# Mutating a minibinder against HlyU

The surface this binder covers has three parts: an exposed strand, the loops near it, and one face of a helix. It mixes hydrophobic side chains with charged ones and offers backbone groups for hydrogen bonding. It belongs to the bacterial transcriptional activator HlyU, and the sequence used here may represent just one domain.

Target sequence: MSFLSKLFGGGGGDGPKKGKSADPVEHSGFRIYAEPISESGGHRIAARIEKDIDGETKTHQMIRADVTSNRDEAVETSVHKAKMLIDQQGETIF

The starting minibinder, 88 residues long: QSIRERVEELFRRYAGEEYEELNLIVLLDDLGSLQVTARYRGRVVGIIEVSKREVYYYDPEEREFRRIPENEPLFESPEEFLRRLEEQ

Predicted structure:
């Protein structure tokens, strides 16, 4: 559910902390944080993908050309695309 | 001129940014999309949708990605783009 990201990840304010986000989706040992980007054309598909490797948190920012008008759909698609990236490339994304 | 050099040239013209040694990372992630992200020091500064021949740059003034006009071709076909990228 993206409720917390709505409260914490919303644009334009002195709102939620950087780096704090809703509960991640876990996939193959990676953590996926759906973070669609609000733009004039809609919600751009994006996610932050993390994994702890050798005591260090590695992070990959996934940003795609896809944009959708429905924010809930954008969150769902962002997770889906992140899972596909992980399945295809694994830790080489870092 | 390599794909990387052409992308850097387009970003100079449209984003006003002088990126060097862009890292182009392929995202082979589903049936309807083949995308490449252009990264500079870990930050995504551009997106290439190879299947649709669309190139996006990050506009720092508008703080969003914008499309480079269609009359600025980066490659003639998706097959050509992938072949050239694999050869580098």
């Amino acid at each position: 559910m993206s409720f917390l990201s709505k409260l914490f990840g919303g644009g334009g304010g002195d709102g939620p902390k950087k780096g704090k986000s809703a509960d991640p989706v876990e996939h193959s040992g990676f953590r996926i944080y759906a973070e669609p980007i609000s733009e004039s054309g809609g919600h751009r598909i994006a996610a932050r993908i993390e994994k702890d490797i050798d005591g260090e948190t590695k992070t990959h920012q996934m940003i795609r050309a896809d944009v959708t008008s429905n924010r809930d759909e954008a969150v769902e698609t962002s997770v889906h695309k992140a899972k596909m990236l992980i399945d295809q490339q694994g830790e080489t994304i870092f | 001129q390599s794909i990387r050099e052409r992308v850097e040239e387009l970003f100079r013209r449209y984003a006003g940014e002088e990126y060097e040694e862009l890292n182009l990372i392929v995202l082979l992630d589903d049936l309807g999309s083949l995308q490449v992200t252009a990264r500079y020091r870990g930050r995504v500064v551009g997106i290439i949708e190879v299947s649709k021949r669309e190139v996006y740059y990050y506009d720092p003034e508008e703080r969003e990605f914008r499309r480079i006009p269609e009359n600025e071709p980066l490659f003639e076909s998706p097959e050509e783009f992938l072949r050239r990228l694999e050869e580098q």

All structures and outcomes here reflect how a computer model sees the interface, and none comes from an experiment.

The binder meets the target with a sheet. Its first strand lies against the target helix around Met84 and Leu85, its middle strands cover target Ile63, Arg64 and Ala65, and its fifth strand reaches target Glu39 and Ser40. Each candidate is made from, and compared with, the current lead, meaning the best design so far.

## Asp29 to Leu and Arg39 to Asn

Predicted binding is weaker. On the binder's first strand, Asp29 forms a salt bridge with target Arg64 and touches Met84, whereas leucine only rests against the arginine. On the second strand, Arg39 hydrogen-bonds to target His60 and the Gln61 backbone, but the shorter asparagine finds no lasting partner. Binder Asp30 takes over the salt bridge, apparently without making up the difference. Either mutation could be responsible.

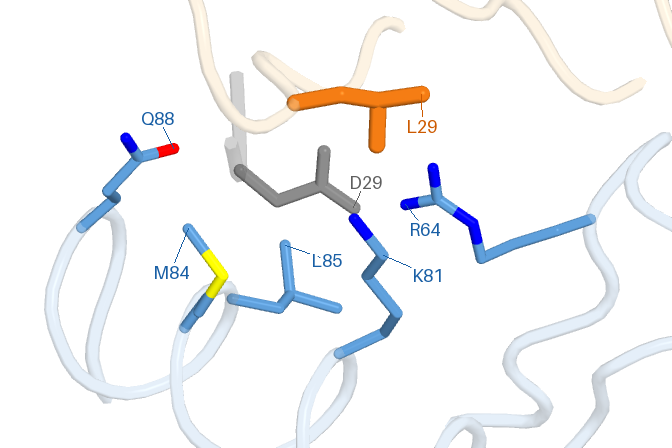
Asp29 to Leu, with the old side chain in gray, the new one in orange, and target residues including Arg64 and Met84 in blue. Only one of the repeated predictions is pictured each time, with dashes for its possible hydrogen bonds; the text goes by what most predictions agree on, which may be fewer bonds.

## Glu64 to Lys

This candidate scores below the current lead. Binder Glu64, on the fifth strand, sits close to the like-charged target Glu39, but it also packs against that residue and hydrogen-bonds to Ser40. Lysine keeps none of these contacts, which seem to be worth more than relief from the repulsion.

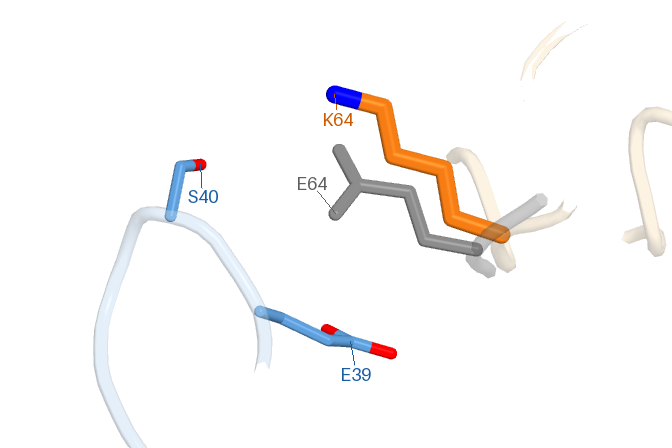
Glu64 to Lys beside target Glu39 and Ser40.

## Leu28 to Gln

Predicted affinity is essentially unchanged, so leucine stays. This first-strand residue bonds to target Gln88 through its backbone, while glutamine only grazes target Met84 and Gln88. Neither side chain appears to contribute much.

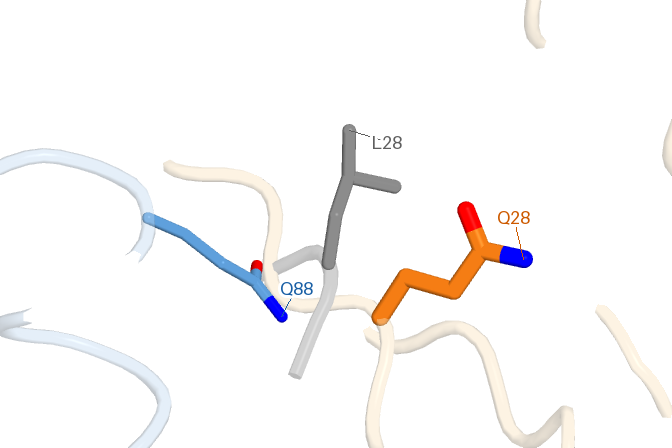
Leu28 to Gln near target Gln88.

## Val44 to Ile

The predicted effect is negative. Binder Val44, on the third strand, sits against target Ile63. Isoleucine keeps that contact and also reaches Gln61, but binder Glu49 loses touch with target Ala65. The extra carbon may disturb how the rest of the strand lies.

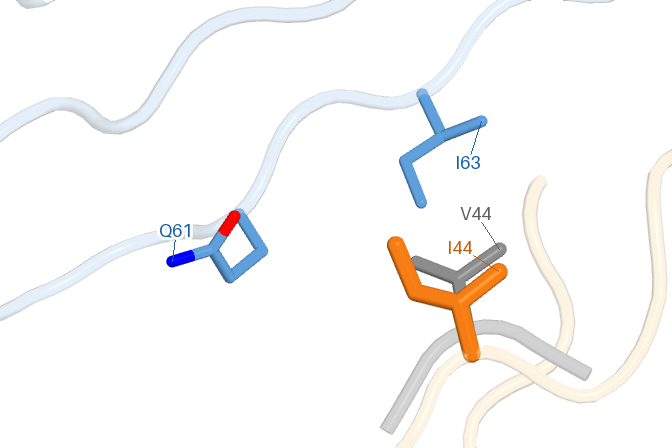
Val44 to Ile with target Gln61 and Ile63.

## Val44 to Glu

Predicted affinity decreases sharply. The binder can no longer be placed reliably, so there are no new contacts to read. A plausible cause is the cost of putting a charge where valine meets the hydrophobic target Ile63.

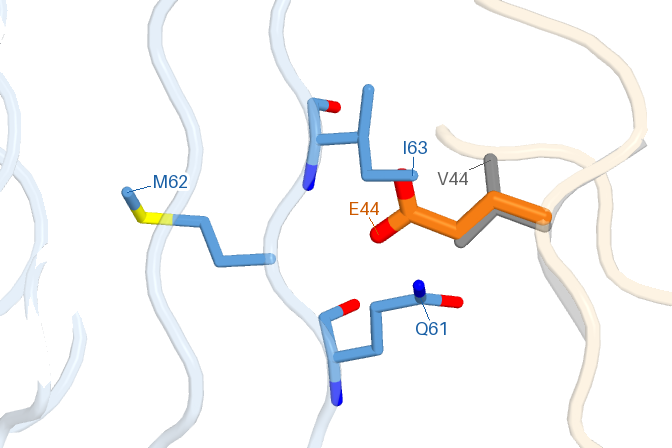
Val44 to Glu, overlaid on the current lead's pose, with target Gln61, Met62 and Ile63.

## Leu28 to Tyr and Ile47 to Phe

This candidate is expected to be a weaker binder. Tyr28 only brushes target Gln88, where leucine has a backbone hydrogen bond. On the third strand, Phe47 covers target Ile63, Arg64 and Ala65 as isoleucine does, but binder Gln35 loses its hold on the last two. The ring may crowd its neighbor, though this pair cannot separate the two effects.

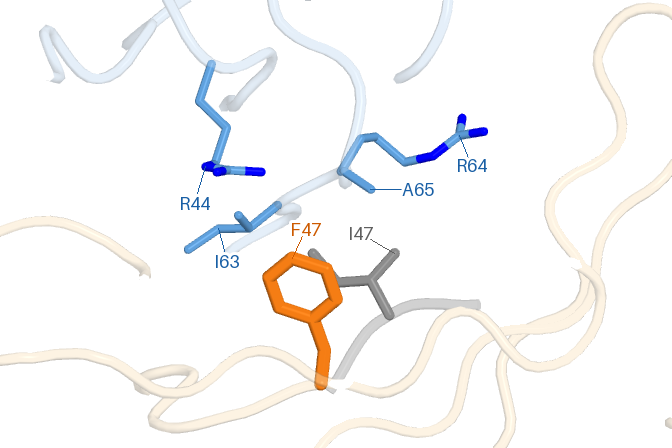
Ile47 to Phe, from the double mutation, with target Arg44, Ile63, Arg64 and Ala65.

## Ile47 to Phe alone

Predicted binding is much weaker, and no dependable arrangement of the complex emerges. Isoleucine fits against target Ile63, Arg64 and Ala65 at the center of the site, where a rigid ring may be too bulky. The contacts do not explain why the loss is milder with Tyr28 present.

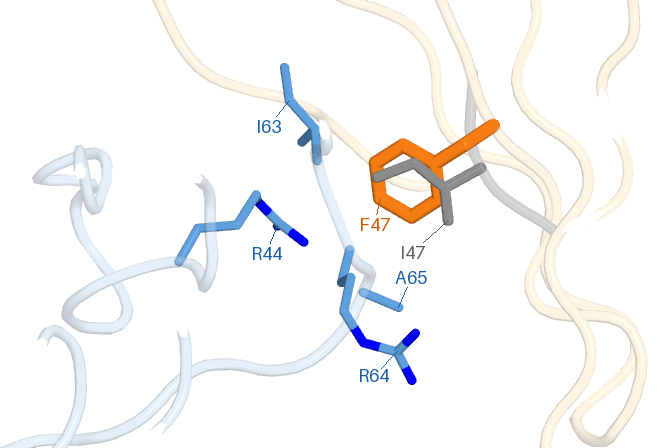
Ile47 to Phe among target Arg44, Ile63, Arg64 and Ala65.

## Asp29 to Gln and Gln35 to Phe

The pair scores below the current lead, and the binder docks differently. Asp29's salt bridge to target Arg64 gives way to a hydrogen bond with the target Pro36 backbone. On the second strand, Gln35 hydrogen-bonds to target Asp66 and the Ala65 backbone, while phenylalanine lies against target Ile37. Removing both polar anchors probably lets the binder wander.

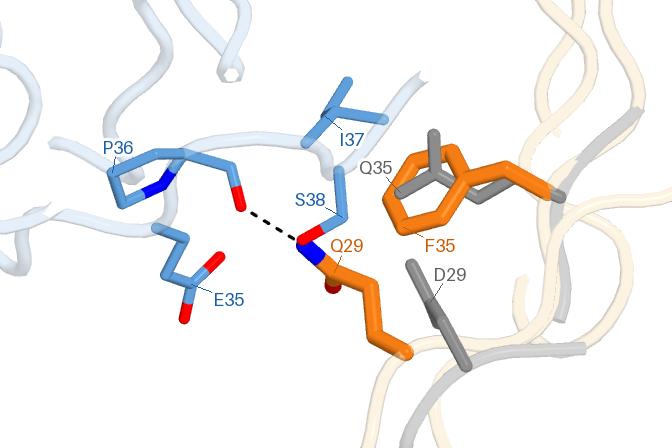
Asp29 to Gln and Gln35 to Phe, with the old binder overlaid on the new pose near target Pro36 and Ile37.

## Ile47 to Ala

The predicted effect is strongly negative, with the binder's position left uncertain. A lone methyl group likely cannot fill the space against target Ile63, Arg64 and Ala65. Together with the phenylalanine result, this suggests a narrow tolerance for size and shape.

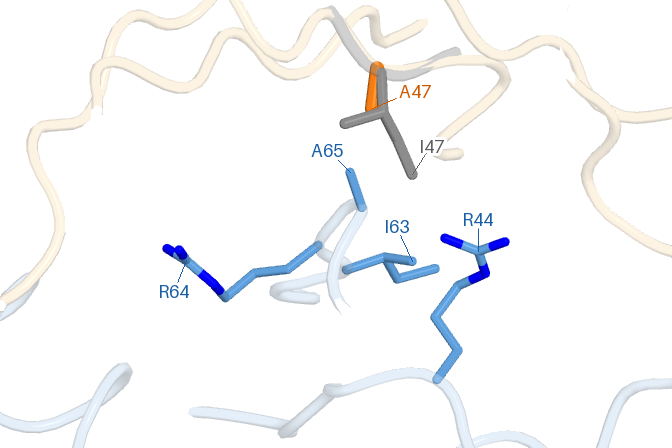
Ile47 to Ala, overlaid on the current lead's pose, with target Ile63, Arg64 and Ala65.

## Val44 to Leu

This candidate scores far below the current lead and yields no trustworthy placement. Leucine is hydrophobic like valine, so greasiness alone does not seem to satisfy target Ile63. With isoleucine and glutamate also losing, valine's compact shape looks important.

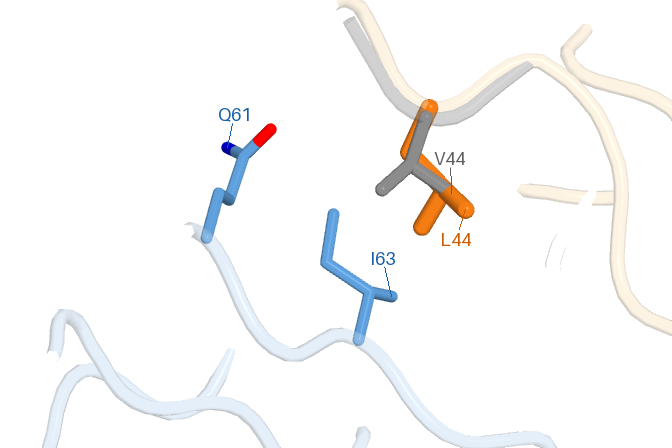
Val44 to Leu, overlaid on the current lead's pose, with target Gln61 and Ile63.

## Gln35 to Glu

Predicted affinity increases, and this candidate replaces the starting design as the current lead. Glutamate has nearly the shape of glutamine and keeps both the packing against target Arg64 and the hydrogen bond to the Ala65 backbone. It gives up a hydrogen bond to target Asp66 but gains a salt bridge with Arg64. The benefit probably comes from adding a complementary charge where the shape already fits. Binder Leu27 also comes into contact with that arginine.

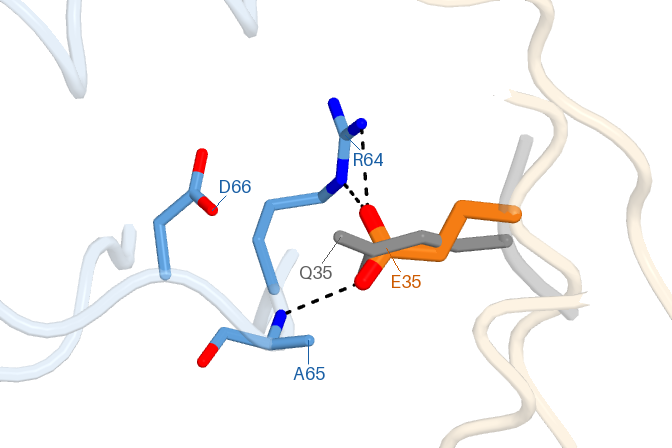
Gln35 to Glu with target Arg64, Ala65 and Asp66.

## Asp29 to Gln

The predicted effect is neutral, and aspartate stays. In the current lead, binder Asp29 forms salt bridges with target Arg64 and Lys81 but lies near the negative Asp66. Glutamine hydrogen-bonds to the same two positive residues, so lost attraction and lost repulsion may roughly cancel.

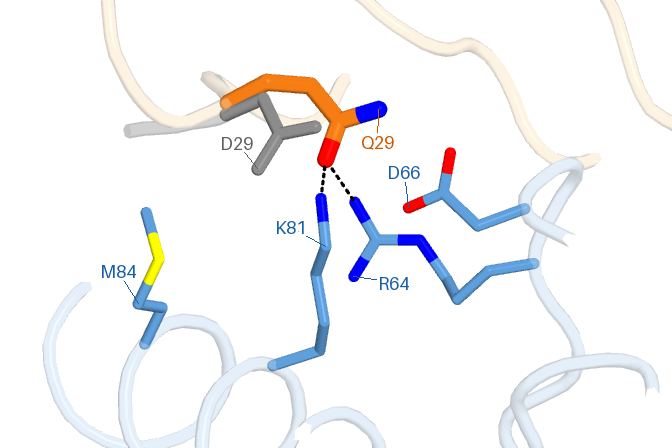
Asp29 to Gln with target Arg64, Asp66 and Lys81.

## Phe65 to Asp

Predicted binding is weaker. On the binder's fifth strand, Phe65 lies against target Arg44 and Ile63. With aspartate, the binder shifts and this position contacts Ser2, Phe3 and Leu4 at the target's N-terminus. A small charged group seems a poor substitute for the ring's broad nonpolar surface.

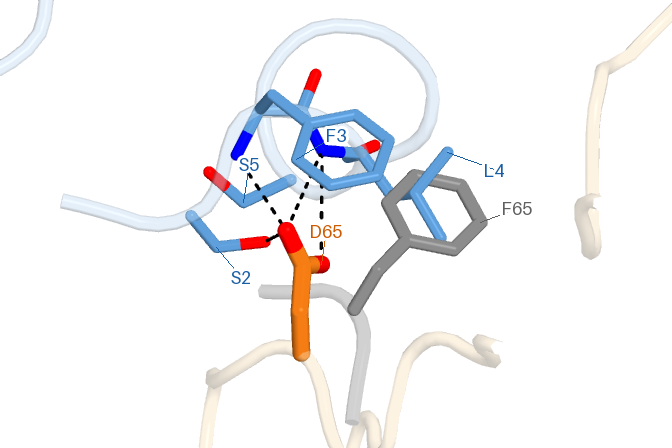
Phe65 to Asp, with the old binder overlaid on the new pose near target Ser2, Phe3 and Leu4.

## Leu28 to Glu and Val44 to Ile

This candidate is expected to be a much weaker binder. Glu28 preserves the backbone hydrogen bond to target Gln88. Ile44 still touches target Gln61 and Ile63 but lacks the backbone bond to Gln61 that valine makes in the current lead. Isoleucine's earlier loss makes it a suspect, though these modest changes do not explain so large a drop.

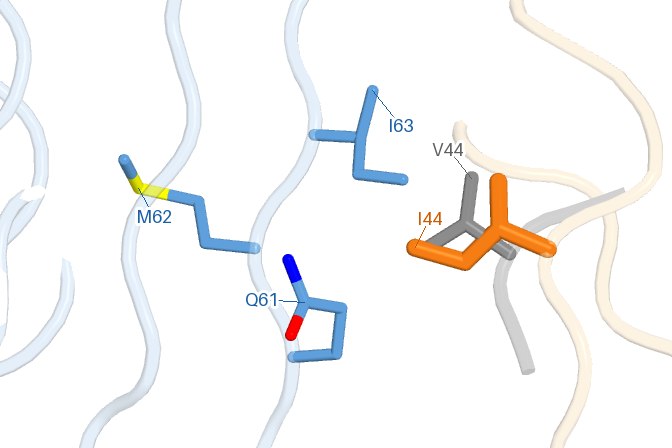
Val44 to Ile with target Gln61, Met62 and Ile63.

## Ile25 to Leu and Glu35 to Trp

Predicted affinity decreases steeply, and the binder slides. First-strand Ile25 only skims target His60, Leu85 and Gln89, and leucine makes no stable contact. Trp35 leans on target Ile37 and Ile63, abandoning glutamate's salt bridge to Arg64 and bond to the Ala65 backbone. That is the larger chemical change, but neither mutation is tested alone.

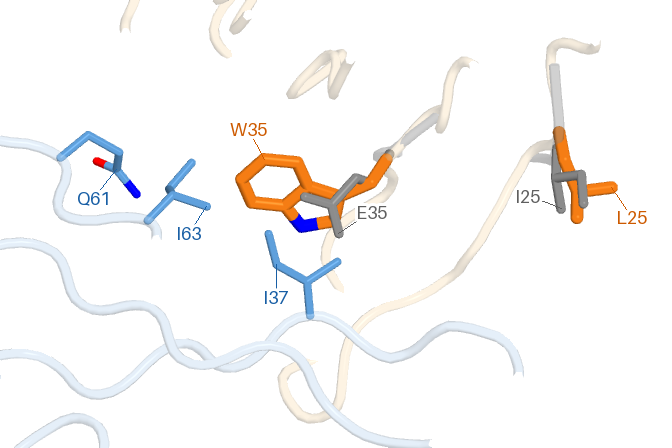
Glu35 to Trp and Ile25 to Leu, with the old binder overlaid on the new pose near target Ile37, Gln61 and Ile63.

## Thr37 to Ser

This candidate scores above the current lead and takes its place, carrying Ser37 forward with Glu35. Threonine, on the second strand, lightly touches target Ile63, while serine has no persistent target contact. Binder Asp29 and Asp30 also lose some interactions with target Lys81. The contacts do not account for the gain.

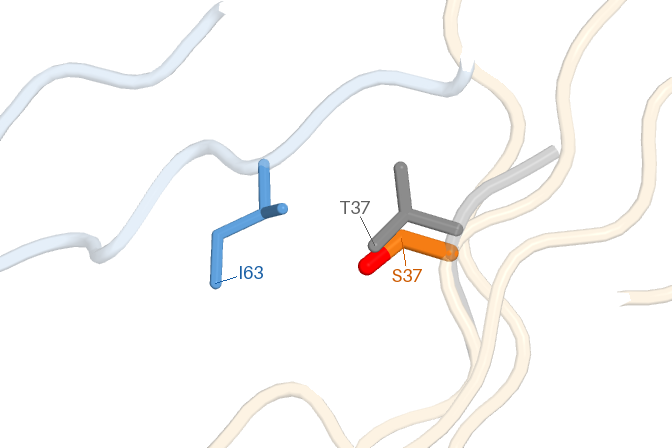
Thr37 to Ser near target Ile63.

## Asp30 to Phe and Phe65 to Ala

Predicted binding is far weaker. In a binder loop, Phe30 keeps aspartate's contact with target Met84 but loses its hydrogen bond to His80. Ala65 retains a backbone bond to target Glu39 while leaving Arg44 and Ile63 without the ring. This fits the earlier cost of replacing Phe65, although both mutations may contribute.

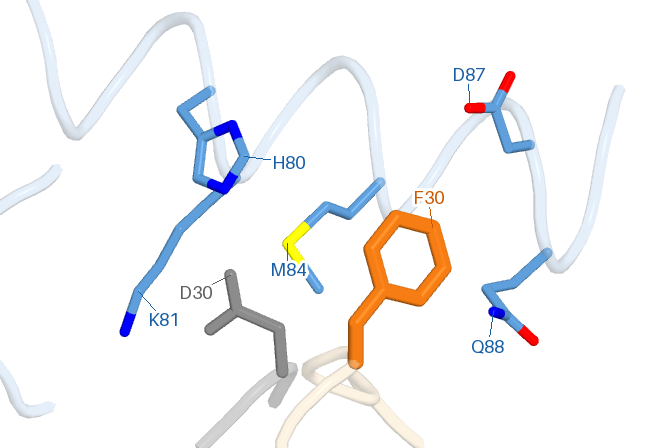
Asp30 to Phe with target His80, Lys81 and Met84.

## Ile25 to Thr

The candidate scores about level with the current lead and is not kept. Both side chains make only glancing contact with target Gln89, so this peripheral position seems to tolerate a smaller, more polar residue.

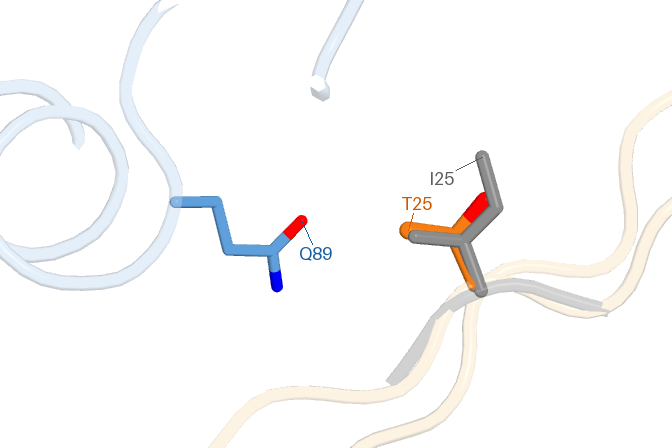
Ile25 to Thr near target Gln89.

## Leu27 to Phe and Val50 to Ala

The predicted effect is positive, and both mutations are kept. On the first strand, Leu27 touches target Arg64 and Leu85. Phenylalanine retains those and spreads across Lys81, Met84 and Gln88 of the target helix. Binder position 50, in a loop, has no lasting target contact either way. Broader helix coverage is a plausible explanation, but no candidate isolates it.

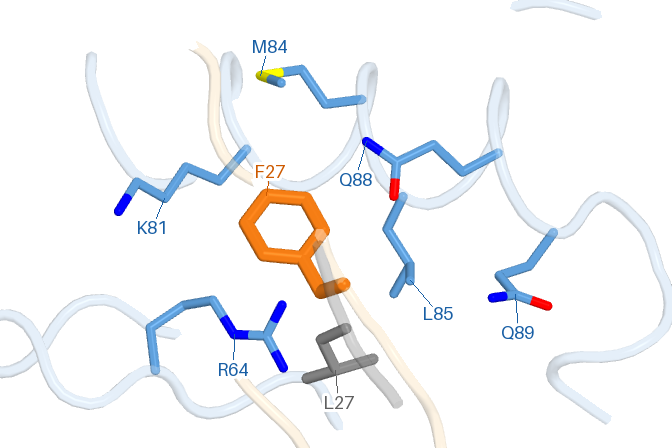
Leu27 to Phe with target Arg64, Lys81, Met84, Leu85 and Gln88.

## The final design

The best design combines Gln35 to Glu, Thr37 to Ser, Leu27 to Phe and Val50 to Ala. It is expected to be a much stronger binder than the starting design, and its interface is modelled with confidence.

Final sequence: QSIRERVEELFRRYAGEEYEELNLIVFLDDLGSLEVSARYRGRVVGIIEASKREVYYYDPEEREFRRIPENEPLFESPEEFLRRLEEQ

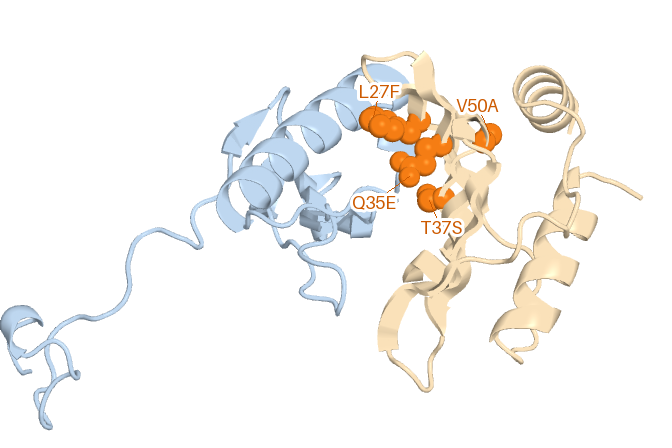
The final complex, with the target in pale blue, the binder in pale orange and the mutated side chains as orange spheres.

## What HlyU wants from a binder

The predictions favor closely fitted hydrophobic side chains around target Ile63: a compact valine at binder position 44, isoleucine at 47 and an aromatic ring at 65. Beside this core, they favor glutamate at binder position 35, pairing with target Arg64 and bonding to the Ala65 backbone. Phenylalanine at binder position 27 appears to suit the target helix, with the caveat that it arrives alongside Ala50. Serine is preferred to threonine at 37 for reasons that remain unclear.

At the rim, the predictions support keeping binder Glu64 for its hydrogen bonds to target Ser40. Binder Arg39 and Asp30 also look useful, though that evidence comes from paired mutations. Binder positions 25, 28 and 29 each tolerate a neutral polar replacement.

The changes to avoid, as modelled, are enlarging or charging binder position 44, resizing 47, removing the ring at 65 and reversing the charge at 64. Bulky aromatics at 35 are suspect too, since both candidates carrying one move the binder and score lower.